# Tuning an antibody against a YCII-related protein

The target is a YCII-related domain-containing protein from Micrococcales, and the sequence used may be just one domain of it.

Target sequence: MIVVECAFTDHPSRLELRPRHRELLAELKEEGVLVDAGPFPDGTGSICVFSADQERVDEALAADPYFSCEGVRVVAVRQVDALFGT

The binder is an antibody Fv, made of heavy and light variable domains.

Starting design: VH: EVQLVESGGGLMRPGGSLKLSCAASGFNFDAFSLSWVRQTPEKRLEWVAYINHLTGSKYYADTEKGRFTISRDNAKNTLYLQLSSLKIEDTAMYYCVRLSRNEVTKIYWGQGTSVTVSS VL: DIKMTQSPSSMYASLGERVTFTCKASQDIRGFVSWFQQRPGKSPKTLIYRTSNLQDGVPSRFSGSGSGQDYSLTISSLEYEDMGVYFCLQNYRIKATFGGGTKLELK

The two are predicted to dock like this:
Amino acid sequence: MIVVECAFTDHPSRLELRPRHRELLAELKEEGVLVDAGPFPDGTGSICVFSADQERVDEALAADPYFSCEGVRVVAVRQVDALFGT
Amino acid sequence: EVQLVESGGGLMRPGGSLKLSCAASGFNFDAFSLSWVRQTPEKRLEWVAYINHLTGSKYYADTEKGRFTISRDNAKNTLYLQLSSLKIEDTAMYYCVRLSRNEVTKIYWGQGTSVTVSS
Amino acid sequence: DIKMTQSPSSMYASLGERVTFTCKASQDIRGFVSWFQQRPGKSPKTLIYRTSNLQDGVPSRFSGSGSGQDYSLTISSLEYEDMGVYFCLQNYRIKATFGGGTKLELK
């Protein structure tokens, strides 16, 4: 399991790309690559939880311009050994 | 505007080493993953290596695994490829490429740097 | 590995003719296809990225299409400057793969 954390800035690129980003996340969830994702309640960032290896996660991040835009910064990528079967 | 300029190629004997450089300009270097692609004398294009800008993960073609090392220096806007244990079949034009996987990011090729390995 | 097949290896066409290049992937690559032109002695020049997006500075007579495993590049009206080798690329996976190329010759 790989957890990706993002921090947000005020740059408008994040909101411009967010609708397409959410479509791409929905596709990853349907494929079984994404477990879940969402913003923090305080609006400062988000988490994405993947049930895939590092190569597939790297491909998913690269396919979505949201993760590379000026309004979003990837601040952590962590591998987690899931207790309940992911 | 976007420019990728490779250097460091040359003529080498088998078993030798070279370090290729790619100087990038005209874009925010830190925001992009980068690749090395080579073109053989037979004109086949072959992917060599990739470095992910978000995770720092490095990937290599099966034939190059263990012999080549990709790296980047974001402070210098420069991509590197360390070639080691060179073989005659490594003879090619080596290109630095911004090989996008998304819908909005364009693809740019460098000018190439020539590597010739012969006895 | 995802194999990209271009056929034929060369073709002839007249100025003003509509020319279509085809590329077939060994699996569904979900539109992660780009097209490049290479003139003799020159580096590759991107024409189309992500199936149908026109790269900067590329004339509008170039267009791309396709889905799944089957993709095409079209020149609506061939010009003399369009001579060269055309190849496709998939980057659906990090290990990118390239077609063998199709040489376009006049006449």
């Amino acid at each position: 399991m790989i957890v990706v954390e993002c921090a947000f800035t005020d740059h408008p690129s994040r909101l411009e790309l967010r609708p397409r980003h959410r479509e791409l996340l929905a596709e990853l969830k349907e494929e079984g690559v994404l477990v879940d994702a969402g913003p923090f309640p305080d609006g400062t960032g988000s988490i994405c939880v993947f049930s895939a290896d590092q190569e597939r996660v790297d491909e998913a991040l690269a396919a979505d311009p949201y993760f590379s835009c000026e309004g979003v910064r990837v601040v952590a990528v962590r591998q987690v050994d899931a207790l309940f079967g992911t | 505007e976007v420019q990728l300029v490779e250097s460091g190629g040359g003529l080498m004997r088998p078993g030798g080493s070279l370090k290729l450089s790619c100087a990038a300009s005209g874009f925010n270097f830190d925001a992009f993953s980068l690749s090395w692609v080579r073109q053989t004398p037979e004109k086949r294009l072959e992917w060599v290596a990739y470095i992910n800008h978000l995770t720092g993960s490095k990937y290599y073609a099966d034939t190059e695994k263990g012999r080549f090392t990709i790296s980047r220096d974001n402070a210098k806007n420069t991509l590197y490829l360390q070639l080691s244990s060179l073989k005659i079949e490594d003879t090619a034009m080596y290109y630095c490429v911004r090989l996008s996987r998304n819908e909005v990011t364009k693809i740019y090729w460098g000018q190439g740097t020539s590597v010739t390995v012969s006895s | 590995d995802i194999k990209m097949t271009q056929s034929p290896s060369s073709m002839y066409a007249s100025l003003g003719e509509r020319v279509t290049f085809t590329c077939k992937a060994s699996q569904d690559i979900r539109g992660f296809v780009s097209w490049f032109q290479q003139r003799p002695g020159k580096s590759p020049k991107t024409l189309i990225y992500r199936t149908s997006n026109l790269q900067d500075g590329v004339p509008s007579r170039f267009s791309g299409s396709g889905s799944g495993q089957d993709y095409s590049l079209t020149i609506s009206s061939l010009e003399y400057e369009d001579m060269g080798v055309y190849f496709c690329l998939q980057n659906y996976r990090i290990k990118a793969t390239f077609g063998g190329g199709t040489k376009l010759e006049l006449k």

The site is mostly helical. It includes an acidic stretch of the target (E55, D58, E59), nonpolar residues (L61, A62, A63, P65, F67), and the strand residues V74 and V77. Numbering runs sequentially along each chain, without a standard antibody scheme.

All structures and binding effects here are model predictions, and experiments might disagree. Each candidate is built from and compared with the reference, the best design so far.

## 1. Heavy L54F

Heavy L54, in CDR-H2, rests against target L61, F67 and V74. What does an aromatic ring do here?

Prediction: Computed binding is about unchanged. Phenylalanine touches the same residues, suggesting that this greasy patch accepts either side chain. Nearby hydrogen bonds shuffle without net benefit.

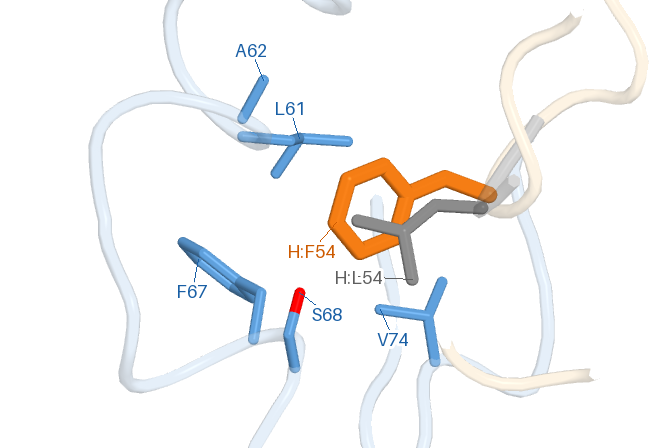
Heavy L54F near target L61, F67 and V74, with the old side chain gray, the new one orange and target residues blue. In every panel, a dashed line is a polar contact in that particular model; the description keeps to bonds found in a majority of the models.

## 2. Light A96V

Light A96, in CDR-L3, has no lasting contact with the target. Does extra bulk matter?

Prediction: The candidate ranks level with the reference. Valine also stays out of reach, which probably explains the indifference.

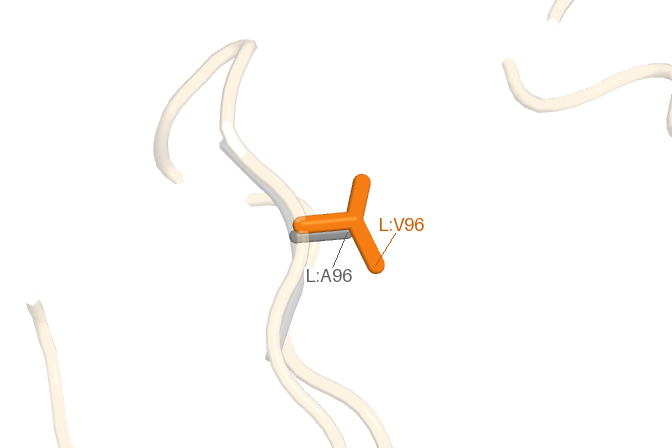
Light A96V, with no target residue close enough to draw.

## 3. Light R93N

Light R93, in CDR-L3, forms a salt bridge with target E59 but also lies near the positive target R56. How does a short, neutral amide compare?

Prediction: Predicted affinity decreases. Asparagine only grazes E59. It may be too small to cover this patch, so the missing charge need not be the whole explanation.

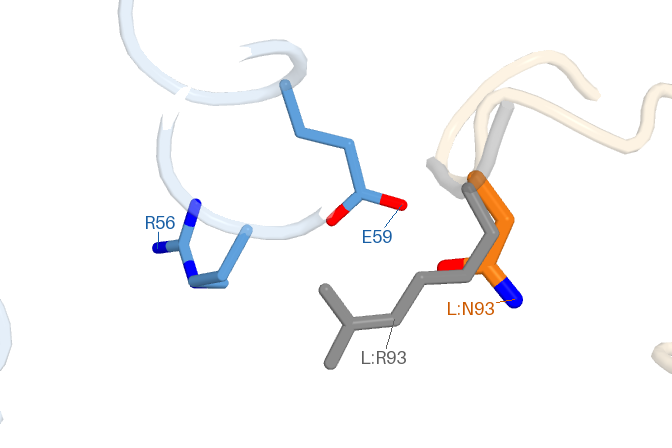
Light R93N beside target R56 and E59.

## 4. Heavy N52W/light R93W

Heavy N52, in CDR-H2, lies against target D58, while light R93 pairs with target E59. What happens with tryptophan at both?

Prediction: Computed binding goes down sharply, and the model finds no convincing placement for the antibody. The large rings may crowd the helix, but neither mutation can be blamed individually.

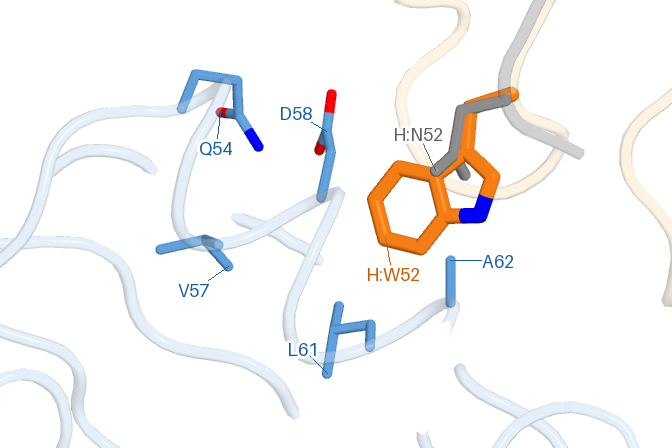
Heavy N52W among target Q54, V57, D58, L61 and A62.

## 5. Light R93F

Light R93 still sits between an attraction to target E59 and a repulsion from target R56. How does phenylalanine fare?

Prediction: Predicted affinity holds steady, although the ring scarcely touches E59. The salt bridge therefore looks dispensable. Bulk may distinguish phenylalanine from asparagine, but the contacts at this position do not show why they differ.

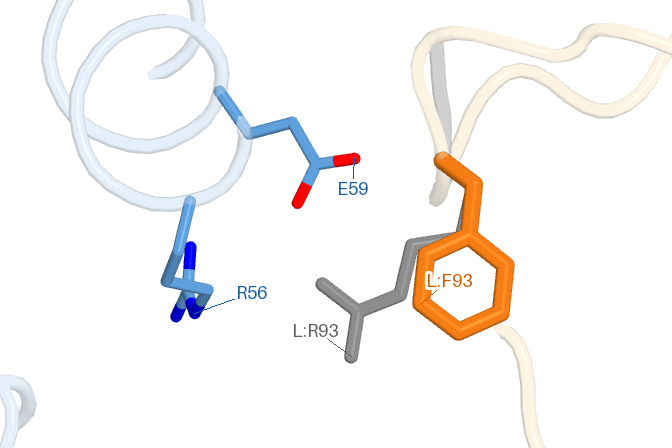
Light R93F beside target R56 and E59.

## 6. Heavy S57L

Heavy S57, in CDR-H2, hydrogen-bonds to target D58. What follows from swapping its hydroxyl for a hydrocarbon branch?

Prediction: The ranking hardly moves. Leucine gives up that bond and leans on target Q54, while light R30 and Y92 pick up contacts with target E31. The gains and losses may cancel.

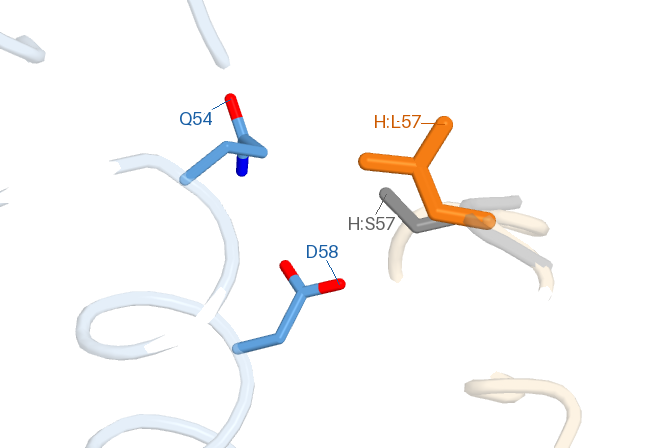
Heavy S57L near target Q54 and D58.

## 7. Heavy Y59T

Heavy Y59, in CDR-H2, lies across target E55 and D58, hydrogen-bonding to D58 and to the E55 backbone. Threonine also has a hydroxyl, so how does it compare?

Prediction: The modelled interaction gets far weaker, with no reliable binding geometry. Threonine probably lacks both the reach to make those bonds and the flat surface to cover the helix.

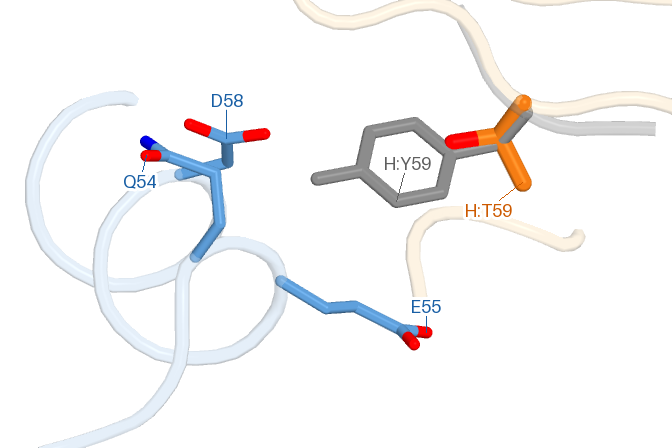
Heavy Y59T facing target Q54, E55 and D58.

## 8. Heavy V104A

Heavy V104, in CDR-H3, sits against target P65. What does trimming it do?

Prediction: Computed binding stays about the same. Alanine only brushes P65, so this contact seems to contribute little.

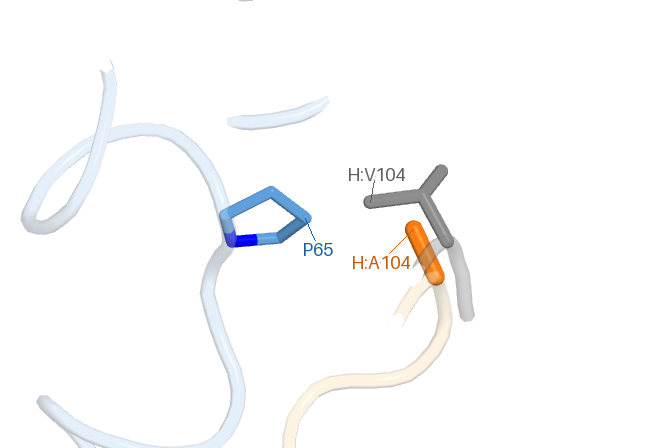
Heavy V104A next to target P65.

## 9. Light R30K

Light R30, in CDR-L1, makes no persistent target contact. Does the type of positive side chain matter?

Prediction: There is no appreciable change in rank. Lysine keeps the charge and likewise finds no regular partner.

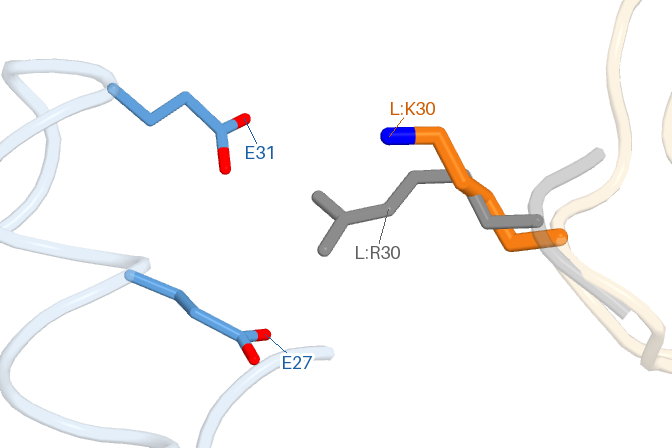
Light R30K with target E27 and E31.

## 10. Heavy Y59V/N102L

Heavy Y59 grips target E55 and D58, and heavy N102, in CDR-H3, touches target A63 and P65. What if both become aliphatic?

Prediction: Predicted affinity decreases steeply, and the complex cannot be modelled with confidence. Losing the tyrosine could be enough, given heavy Y59T, so the effect of heavy N102L remains unknown.

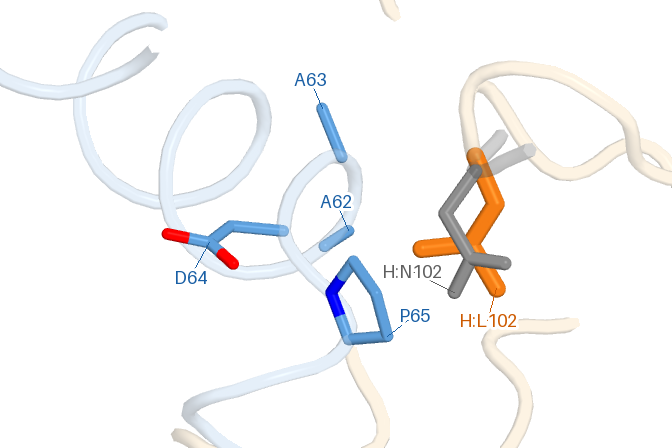
Heavy N102L near target A62, A63, D64 and P65.

## 11. Light I94L

Light I94, in CDR-L3, presses against target E59 and hydrogen-bonds to it through its own backbone. Does moving the side-chain branch make a difference?

Prediction: The modelled interaction is about as strong as before. Leucine keeps both contacts, as seems reasonable for a residue of equal size and similar chemistry.

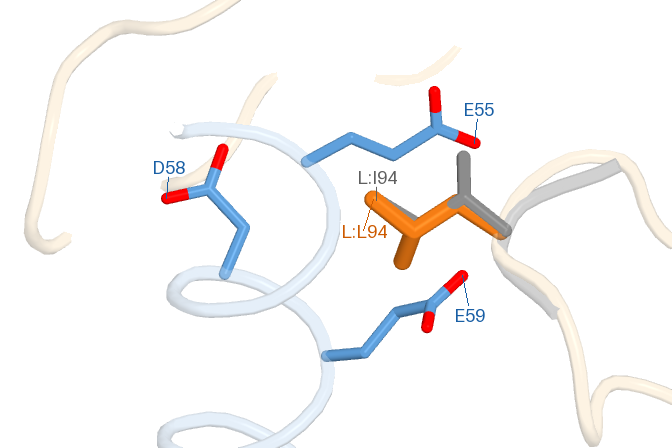
Light I94L beside target E55, D58 and E59.

## 12. Light I94S

Light I94 meets target E59 with both side chain and backbone. What about a small polar residue against this acidic surface?

Prediction: This candidate ranks far lower, and its position on the target is uncertain. Serine has the same backbone, so the likely loss is nonpolar bulk, which may cover the glutamate's carbon stem or support the loop.

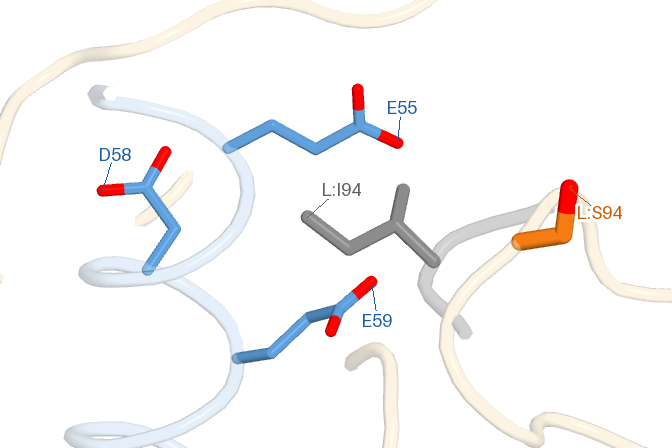
Light I94S beside target E55, D58 and E59.

## 13. Light Y92R

Light Y92, in CDR-L3, makes only glancing contact with target E59. What does a positive charge bring?

Prediction: Predicted affinity increases, and light Y92R is carried into the new reference. Heavy N102 gains a hydrogen bond to the target A62 backbone, while heavy H53 loses one to target S68. The arginine itself lies near the like-charged target R56, so its contacts do not explain the gain. Longer-range attraction to the acidic surface is one possibility.

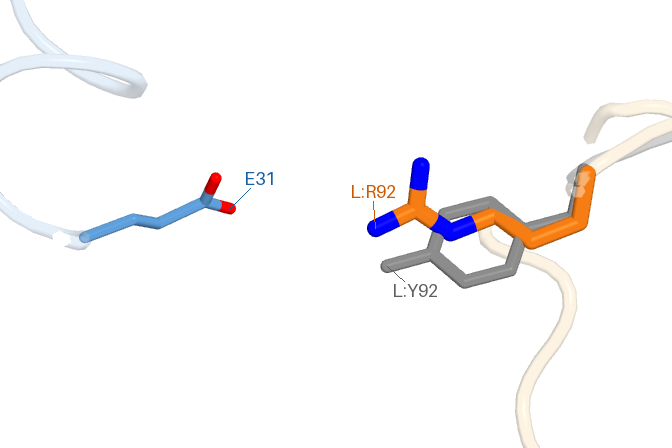
Light Y92R with target E31.

## 14. Heavy I107G/light I94V

Heavy I107, in CDR-H3, stays clear of the target, while light I94 holds target E59. What comes of shrinking both?

Prediction: Computed binding goes up, and both mutations join the reference. Valine keeps the E59 contacts and adds one with target E55, and heavy H53 regains its bond to target S68. Glycine makes no lasting contact but could alter the loop's shape. Valine retains the nonpolar branch that serine lacked, though the credit cannot be divided between these mutations.

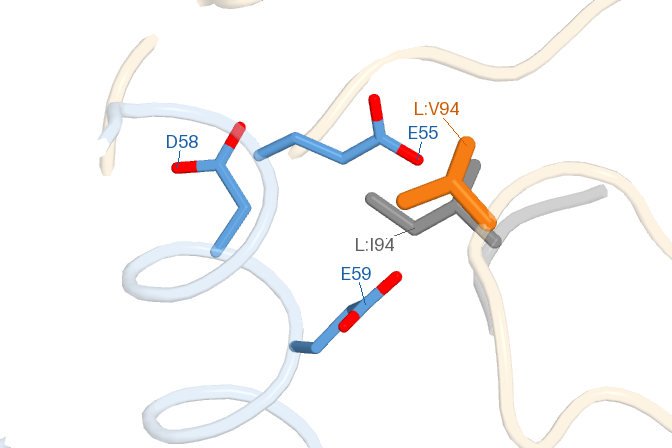
Light I94V beside target E55, D58 and E59.

## 15. Heavy L54F/N102S

Heavy L54 now touches target L61 and V74. Heavy N102 lies on target A63 and P65 and bonds to the target A62 backbone. How does enlarging one while shortening the other play out?

Prediction: The modelled interaction gets much weaker. Phenylalanine adds contact with target F67, while serine keeps the packing but loses the hydrogen bond. Since heavy L54F alone was neutral, serine is the likelier cause, although that comparison used an earlier reference.

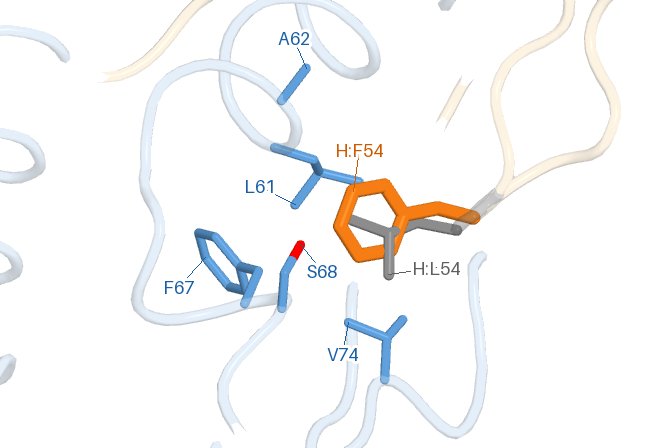
Heavy L54F near target L61, F67 and V74.

## 16. Heavy T55D/S57A

In CDR-H2, heavy T55 and S57 both hydrogen-bond to target D58, and T55 also packs against D58 and target V77. What happens with aspartate and alanine instead?

Prediction: Computed binding goes down a long way, leaving no trustworthy pose. Both hydroxyls are gone, and a negative charge would face D58. The tolerance of heavy S57L points toward the aspartate, but does not isolate it.

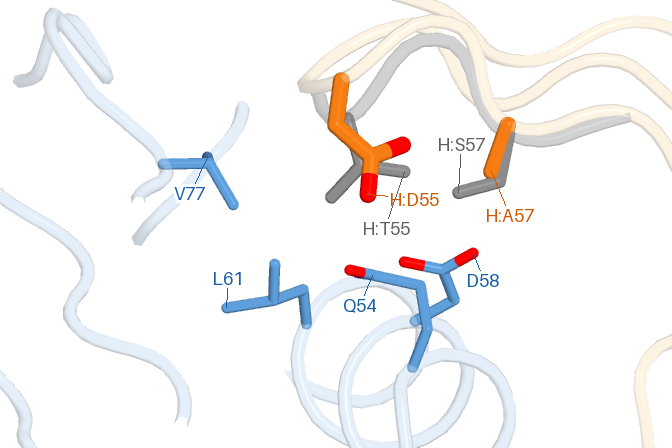
Heavy T55D/S57A, laid onto the reference's pose, with target Q54, D58, L61 and V77.

## 17. Heavy Y50F

Heavy Y50, in CDR-H2, just skims target A62. What does removing its hydroxyl do?

Prediction: The candidate ranks lower. Phenylalanine has no consistent target contact, and the bond from heavy H53 to target S68 disappears. The hydroxyl may help organize the loop, though the contacts leave this unsettled.

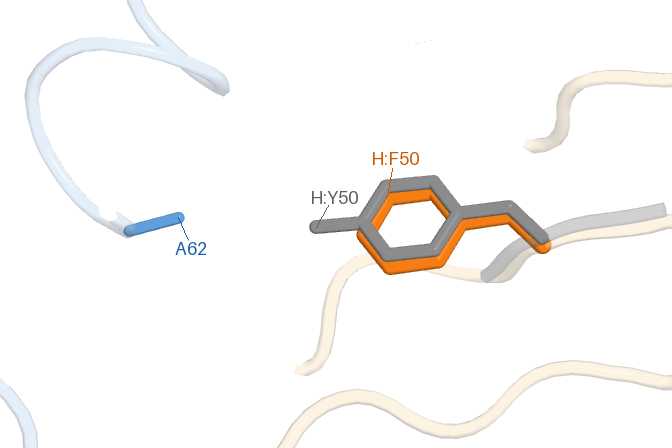
Heavy Y50F near target A62.

## 18. Heavy N52F

Heavy N52 packs against target D58 alone. How does phenylalanine suit this position?

Prediction: The modelled interaction gets stronger, and this candidate becomes the reference. The ring keeps D58 and extends to target L61 and A62, while heavy L54 shifts from L61 to target F67. Covering more nonpolar helix surface probably accounts for the gain. The earlier tryptophan may have been too large, or hampered by its partner mutation.

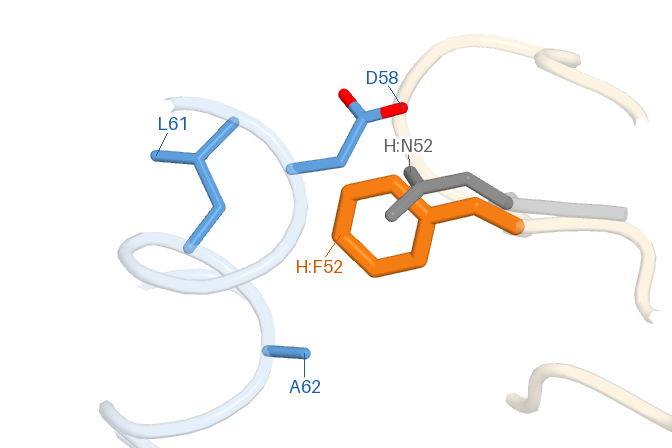
Heavy N52F against target D58, L61 and A62.

## The resulting design

The best design combines heavy N52F/I107G with light Y92R/I94V. It ranks far higher than the start, and its predicted interface is confident.

Final design: VH: EVQLVESGGGLMRPGGSLKLSCAASGFNFDAFSLSWVRQTPEKRLEWVAYIFHLTGSKYYADTEKGRFTISRDNAKNTLYLQLSSLKIEDTAMYYCVRLSRNEVTKGYWGQGTSVTVSS VL: DIKMTQSPSSMYASLGERVTFTCKASQDIRGFVSWFQQRPGKSPKTLIYRTSNLQDGVPSRFSGSGSGQDYSLTISSLEYEDMGVYFCLQNRRVKATFGGGTKLELK

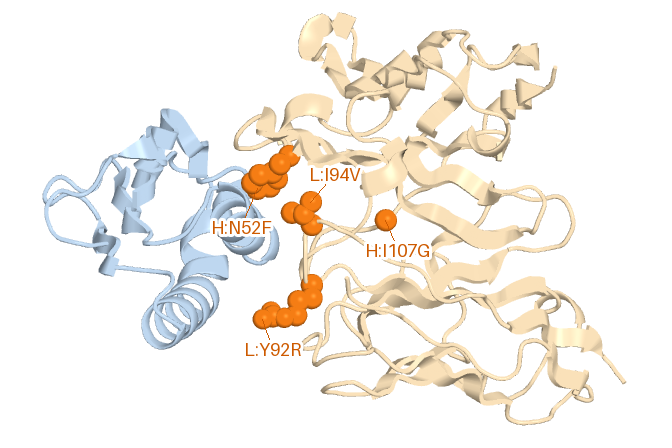
The final complex, with the target pale blue, the binder pale orange and side chains that differ from the start as orange spheres.

## What this target wants

The predictions favor a close fit along the target helix around D58. Keep tyrosine at heavy 59 for its ring and far-reaching hydroxyl, and threonine at heavy 55 as a hydrogen-bond donor to D58. Phenylalanine at heavy 52 covers target L61 and A62, while a hydrophobic residue at heavy 54 meets target F67 and V74.

Around target E59, the model favors a branched nonpolar residue at light 94 and a large one, arginine or phenylalanine, at light 93. Asparagine at heavy 102 appears useful for reaching the target A62 backbone. Arginine at light 92 and tyrosine at heavy 50 are preferred for less obvious reasons. Heavy 57 and 104 and light 30 and 96 tolerate the single substitutions tried.

The predictions argue against shortening heavy 59, putting small polar residues at light 93 or 94, and introducing tryptophans at heavy 52 and light 93 together. Acidic side chains facing target D58 and serine at heavy 102 also look risky, although each was seen only alongside another mutation.